The starting design is an 81-residue helical minibinder aimed at a type II toxin-antitoxin system mRNA interferase toxin of the RelE/StbE family.

Target sequence: MKSNIVFENEKLEKSLEKLKNSKTEDKKLYSFLRRAFNDLEENTFCGIQIPKKLIPKDYLQKHNIDNLWKYNLPNAWRLIYTIKNGEVIVLSIILEWMNHKDYEKKFKY

Starting binder sequence: NDNWDVSLLNYFAKSDDPLVRRVAKLMLRYIRRRLSGEGSSARAIRRDQREILKAISKASPDERVFFKDLFDDIIAELALQ

This is the structural model for those sequences.
């Protein structure tokens, strides 16, 4: 299912632009995100769907969505998106990206 | 933003679904054990993983896919730490 990429808000677009103009690890993340966006444009279902009953309820309310998907990126990053069927084109709406590699700090508090 | 996986597991540990709660609690315990060095032998690690995979196997097909992917990522990341 082909789709168009849309960002939920302008802050995300600006964050992506900052990564593009960065060096080192931030530039690598930019390339990972661009690869993911290309894959989602070709097939919006290429991620992993979070089963509806497992989606945290405040996630559904905060973003006003009814489905949640993740796309795994290298270096423990995740891209989180939702799918919206329009009348003409399917949208892959980018909600956020984040990592999960520092477990130790999360368990200290 | 926090570690996304841990935030989800904490949410799931309070689920009304007993199987979802059990899977989440086992994964959180796995993370704690690996971080603390407790049960760090290869045998202990394999035993913990088998228990979690057995719990995941009892879930619905879409839940099995999601939990298995989540646990595979956790295993990989903890091996790097």

Every structure and outcome here comes from computational prediction, with nothing measured in a lab.

The binder's first helix sets Trp4 among target Ile50, Arg78, Ile80 and Met98, while its second helix lies against target Tyr103 and Phe107. Its fourth helix offers acidic side chains to target Lys53, Lys70 and Arg78. Nonpolar residues from all three helices gather around target Leu54.

## Design 1: Val20Trp

Problem: Binder Val20, in helix 2, touches target Leu54. What does the mutation Val20Trp do?

Solution: Predicted binding is greatly reduced, and the binder cannot be placed reliably. The large ring probably overcrowds the cluster around target Leu54.

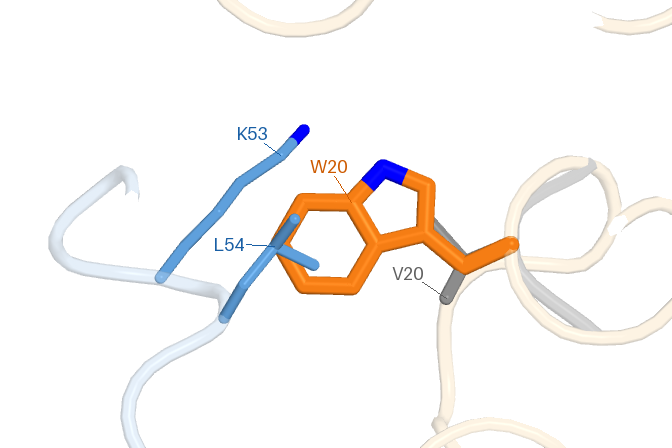
Val20Trp is overlaid on the earlier pose near target Lys53 and Leu54, with the old side chain gray, the new one orange and target residues blue. In every panel, a dashed line is a polar contact in that particular model; the text follows the consensus of the predictions, so the two can differ.

## Design 2: Asp73Glu

Problem: In helix 4, binder Asp73 forms a salt bridge with target Arg78. What comes of lengthening it with Asp73Glu?

Solution: Predicted binding is essentially unchanged, so the starting design remains the running best. Glutamate keeps the bridge and also touches target Asn72, suggesting that either acid can serve.

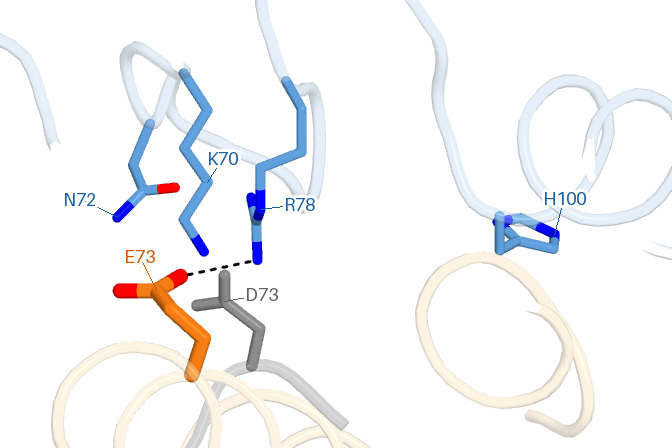
Asp73Glu appears with target Lys70, Asn72, Arg78 and His100.

## Design 3: Asp5Ala and Asp69Ser

Problem: Binder Asp5 in helix 1 bonds to target Arg78 and His100. Binder Asp69 in helix 4 bonds to target Lys70 and Asn72 and touches Ile48. How do Asp5Ala and Asp69Ser fare together?

Solution: This is a far poorer predicted binder, with no dependable placement. Removing both acids may leave the target's positive charges unpaired, but their effects cannot be separated.

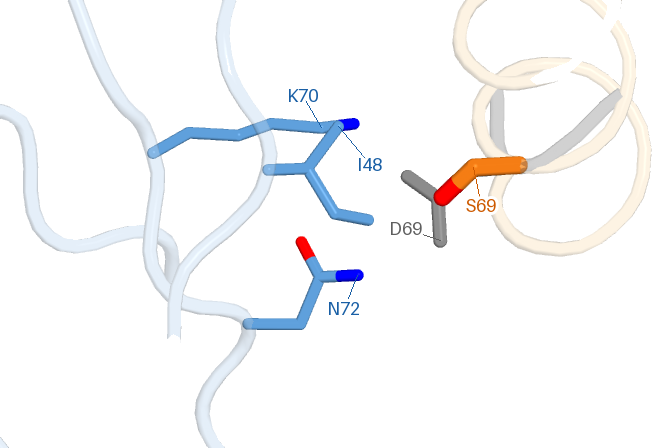
Asp69Ser is overlaid on the earlier pose beside target Ile48, Lys70 and Asn72.

## Design 4: Trp4Tyr and Asp69Gln

Problem: Binder Trp4 nestles among target Ile50, Arg78, Ile80 and Met98, and binder Asp69 pairs with target Lys70. What follows from Trp4Tyr with Asp69Gln?

Solution: Predicted binding is reduced. Tyrosine hydrogen-bonds to target Tyr59 but leaves Ile50 and Arg78, while glutamine retains only target Ile48. Binder Asp73 also loses its salt bridge. Either mutation could be responsible.

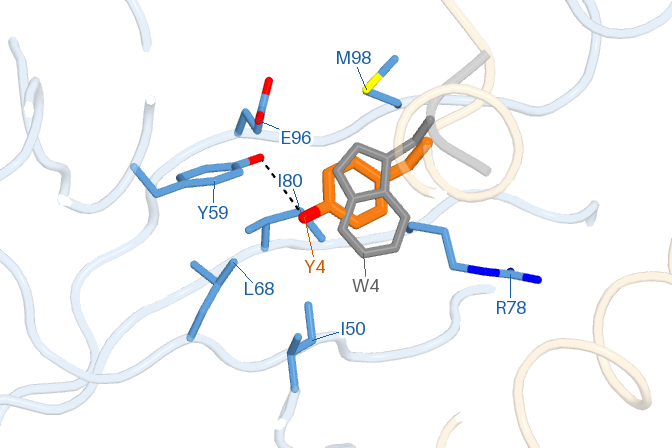
Trp4Tyr is shown among target Ile50, Tyr59, Arg78, Ile80 and Met98.

## Design 5: Glu77Asp

Problem: Binder Glu77, in helix 4, rests against target Ala76, His100 and Tyr103. What happens with the shorter acid of Glu77Asp?

Solution: Predicted binding stays about the same, and the mutation is not kept. Aspartate gains a salt bridge to target Arg78 and a hydrogen bond to His100 but leaves Tyr103, perhaps an even trade.

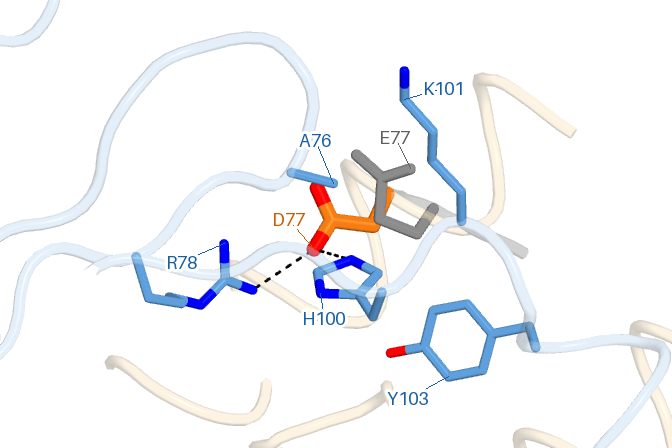
Glu77Asp is drawn with target Ala76, Arg78, His100 and Tyr103.

## Design 6: Leu35Trp

Problem: Binder Leu35, in helix 2, meets target Tyr103 and Glu104. How does Leu35Trp compare?

Solution: It is a poorer predicted binder. Tryptophan keeps both neighbours and adds target Phe107, so the contacts do not explain the decline.

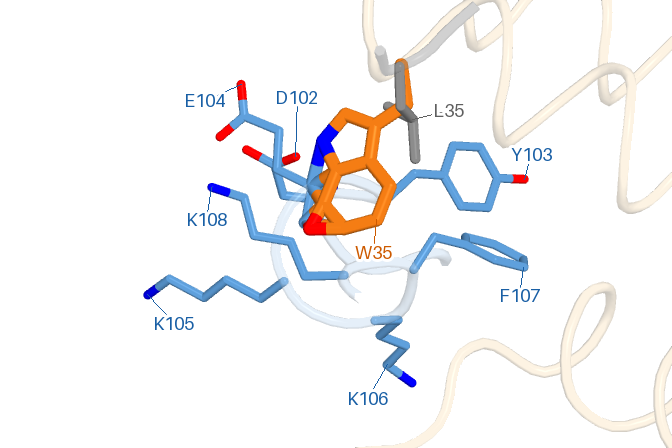
Leu35Trp appears beside the target stretch from Asp102 to Lys108.

## Design 7: Trp4Tyr

Problem: Binder Trp4 occupies the pocket formed by target Ile50, Arg78, Ile80 and Met98. What does Trp4Tyr do alone?

Solution: Predicted binding is sharply reduced, and no trustworthy arrangement emerges. Tyrosine probably fills the pocket less well than tryptophan's double ring. Why the loss is milder alongside Asp69Gln is unclear.

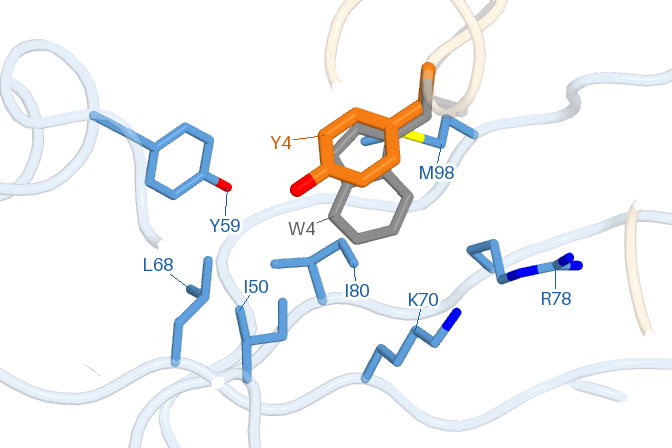
Trp4Tyr is drawn with target Ile50, Tyr59, Lys70, Arg78, Ile80 and Met98.

## Design 8: Trp4Leu

Problem: Target Ile50, Ile80 and Met98 give binder Trp4 largely nonpolar surroundings. How does Trp4Leu fare there?

Solution: The result is a much poorer predicted binder whose position is uncertain. Being hydrophobic seems insufficient, and the pocket likely needs tryptophan's size and flat shape.

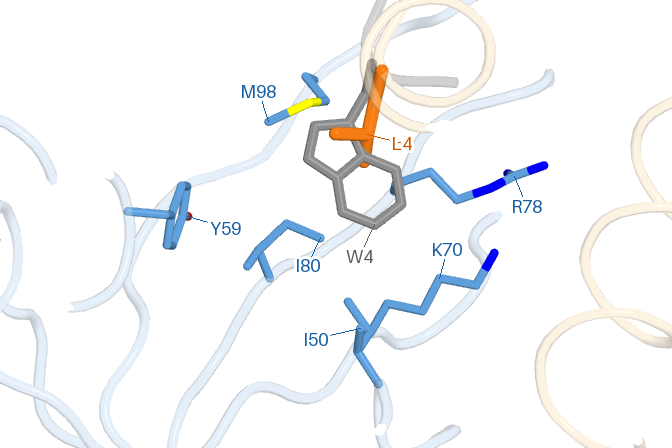
Trp4Leu is shown among target Ile50, Arg78, Ile80 and Met98.

## Design 9: Asn3Glu and Leu8Met

Problem: Binder Asn3, in the opening loop, hydrogen-bonds to the backbone of target His100 and touches Tyr103 and Lys106. Binder Leu8, in helix 1, meets target Pro56. What do Asn3Glu and Leu8Met bring?

Solution: Predicted binding is strongly reduced, leaving no reliable complex to inspect. A disturbed hydrogen bond or a poorer fit against the proline could each contribute.

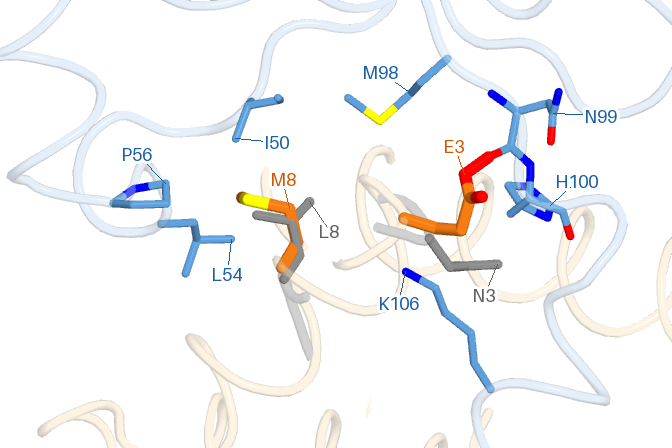
Asn3Glu and Leu8Met appear with target Leu54, Pro56, His100 and Lys106.

## Design 10: Arg32Val

Problem: Binder Arg32, in helix 2, leans on target Phe107. What is the effect of Arg32Val?

Solution: Predicted binding is reduced. Valine still touches target Phe107, so the contacts offer no clear cause. Its weaker preference for helices may matter.

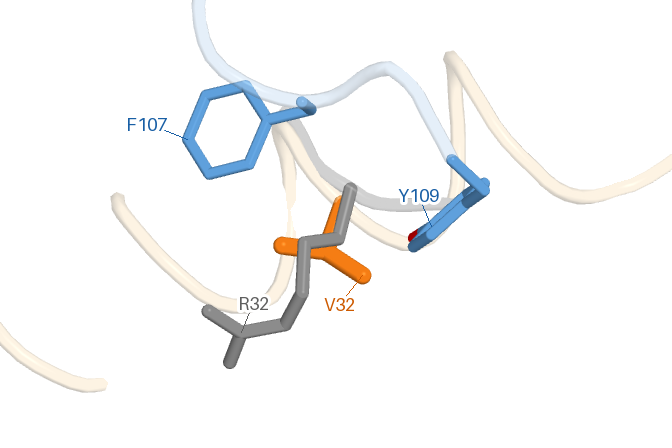
Arg32Val is shown near target Phe107 and Tyr109.

## Design 11: Asp5Thr

Problem: Binder Asp5 has a salt bridge to target Arg78 and a hydrogen bond to His100. What does Asp5Thr do?

Solution: Predicted binding is improved, and this becomes the running best. Threonine has no consistent target partner here, but binder Glu77 now pairs with target Arg78. Removing one acid may free the arginine for a better-placed one.

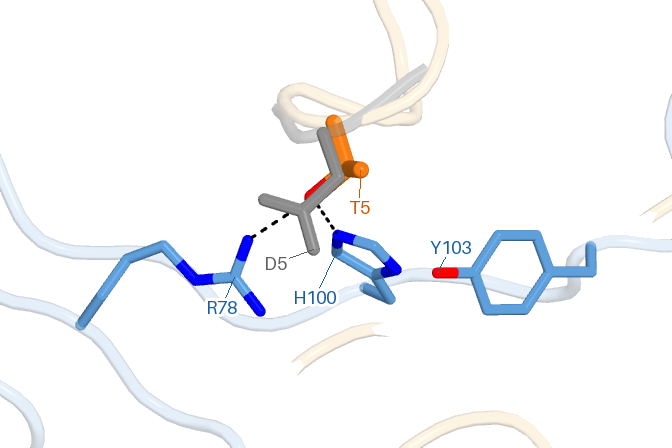
Asp5Thr is drawn with target Arg78, His100 and Tyr103.

## Design 12: Asp2Asn and Glu77Ile

Problem: Binder Asp2, in the opening loop, makes no lasting target contact. Binder Glu77 now bonds to target Arg78 and His100. How do Asp2Asn and Glu77Ile fare?

Solution: Together they give a poorer predicted binder. Asparagine reaches target Asn99, and isoleucine touches target Ala76, His100, Lys101 and Tyr103. The lost salt bridge is a plausible cause, though neither mutation is isolated.

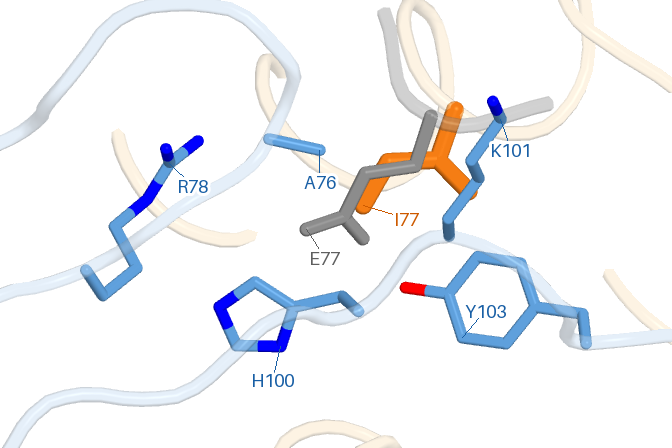
Glu77Ile appears among target Ala76, Arg78, His100, Lys101 and Tyr103.

## Design 13: Asn3Ser and Phe12Tyr

Problem: In the running best, binder Asn3 has no regular target partner, while binder Phe12 in helix 1 touches target Leu54. What follows from Asn3Ser with Phe12Tyr?

Solution: This is a better predicted binder, and both mutations join the running best. Serine touches target Lys101, and binder Asp2 gains a salt bridge to target Lys106. Tyrosine stays against target Leu54 and hydrogen-bonds to its backbone. That bond may anchor the ring, but the credit belongs to the pair.

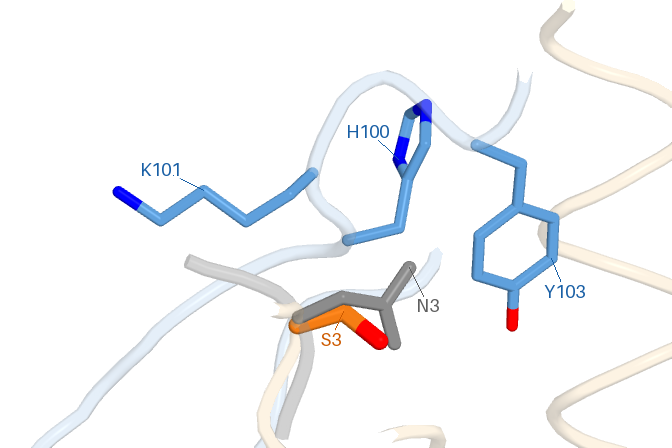
Asn3Ser is shown with target His100, Lys101 and Tyr103.

## Design 14: Leu80Ser

Problem: Binder Leu80, at the end of helix 4, lies against target His100. What comes of Leu80Ser?

Solution: Predicted binding is reduced. Serine loses hold of the target, and binder Glu77 loses its bonds to target Arg78 and Tyr103. Leucine may steady this end of the helix.

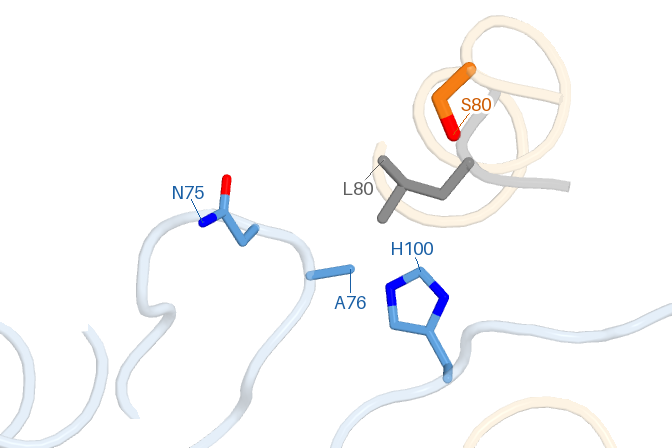
Leu80Ser appears beside target Asn75, Ala76 and His100.

## Design 15: Asp73Gln

Problem: Binder Asp73 now forms salt bridges with target Lys70 and Arg78. How does Asp73Gln compare?

Solution: It makes a poorer predicted binder. Glutamine touches target Arg78 and hydrogen-bonds to the backbone of Ala76, but cannot form salt bridges. Given the earlier tolerance of glutamate, charge seems to be what counts.

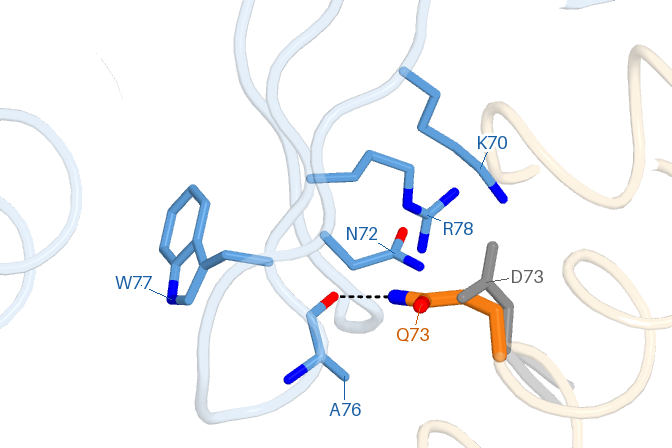
Asp73Gln is drawn with target Lys70, Asn72, Ala76 and Arg78.

## Design 16: Asp69Leu and Leu80Asn

Problem: Binder Asp69 bonds to target Lys70 and Asn72, and binder Leu80 touches target His100. What do Asp69Leu and Leu80Asn do together?

Solution: Predicted binding is greatly reduced, with no convincing placement. Leucine cannot replace the acid's polar bonds, and asparagine offers less nonpolar surface than the leucine it replaces, so both may contribute.

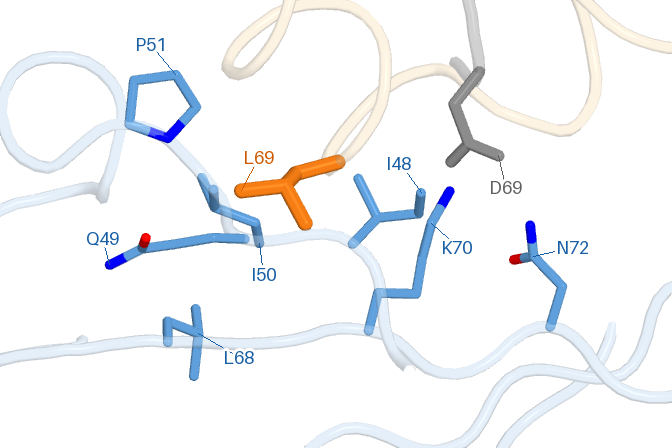
Asp69Leu is overlaid on the earlier pose near target Ile48, Ile50, Lys70 and Asn72.

## Design 17: Tyr12Ser

Problem: Binder Tyr12 rests on target Leu54 and hydrogen-bonds to its backbone. What happens with Tyr12Ser?

Solution: The design is a far poorer predicted binder. Serine only grazes target Leu54, the binder shifts, and its Asp2 parts from target Lys106. A hydroxyl apparently needs the ring's reach and bulk here.

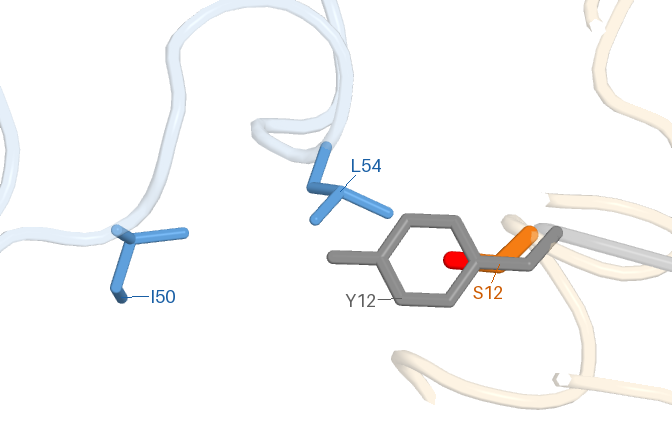
Tyr12Ser is shown beside target Ile50 and Leu54.

## Design 18: Ile31Val

Problem: Binder Ile31, in helix 2, touches target Tyr103 and Phe107. What is the effect of Ile31Val?

Solution: Predicted binding is improved, and the running best takes on this mutation. Valine has no persistent target contact, but binder Asp2 gains a backbone-to-backbone hydrogen bond with target Tyr103. Binder Asn1 and Ser3 meet target Asp102 and His100, respectively. The smaller side chain may let this target loop settle against the binder's first residues.

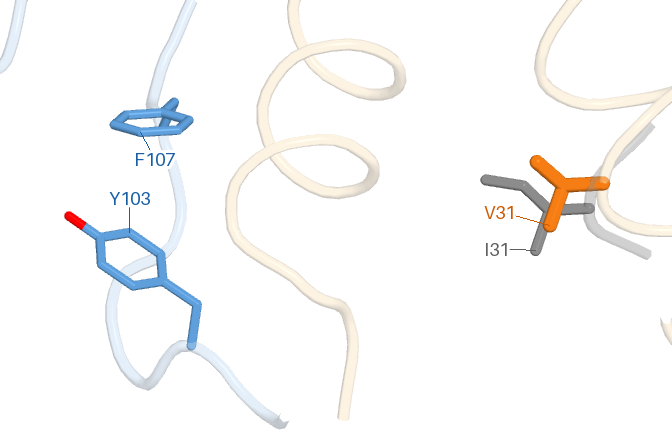
Ile31Val appears with target Tyr103 and Phe107.

## Design 19: Glu77Leu

Problem: Binder Glu77 pairs with target Arg78 and touches His100. How does Glu77Leu fare?

Solution: Predicted binding is sharply reduced. Leucine merely brushes target Ala76 and His100, and binder Thr5 loses a hydrogen bond it now makes to target Arg78 in the running best. Together with the aspartate and isoleucine results, this suggests that the position needs an acid.

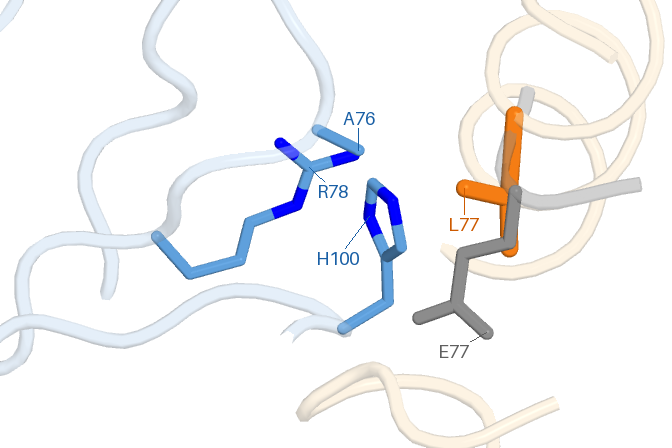
Glu77Leu is drawn with target Ala76, Arg78 and His100.

## The final design

Design 18 is the overall best. It carries Asn3Ser, Asp5Thr, Phe12Tyr and Ile31Val, and it is a far better predicted binder than the start, with a confidently modelled interface.

Final binder sequence: NDSWTVSLLNYYAKSDDPLVRRVAKLMLRYVRRRLSGEGSSARAIRRDQREILKAISKASPDERVFFKDLFDDIIAELALQ

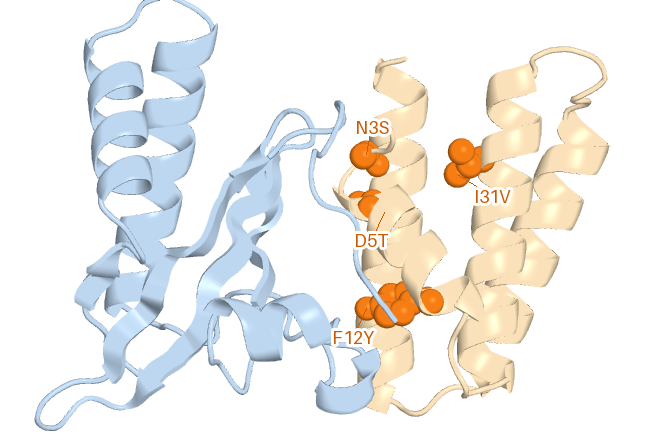
The whole final complex shows the target in pale blue and the binder in pale orange, with side chains that differ from the start as orange spheres.

## What this target wants

The predictions favor tryptophan at binder position 4, in the pocket around target Ile50, Ile80 and Met98, where it finally also hydrogen-bonds to target Tyr59. Around target Leu54, they favor an aromatic ring at binder position 12, with tyrosine able to reach the backbone, and a compact valine at 20. Binder Phe66 and Phe67 complete that cluster but are untested.

Along helix 4, the predictions favor acids at binder positions 73 and 77, facing the positive patch of target Lys70 and Arg78, and a nonpolar leucine at 80 beside target His100. An acid probably belongs at binder position 69 too, although it is only ever changed alongside another residue. Threonine at binder position 5 and valine at 31 are preferred even though each initially gives up direct contacts, perhaps because other residues can then fit better.

The changes to avoid, by these predictions, are shrinking the aromatic anchors, neutralizing those helix 4 acids, putting tryptophan at binder position 20 or 35, putting valine at 32, and making 80 small and polar.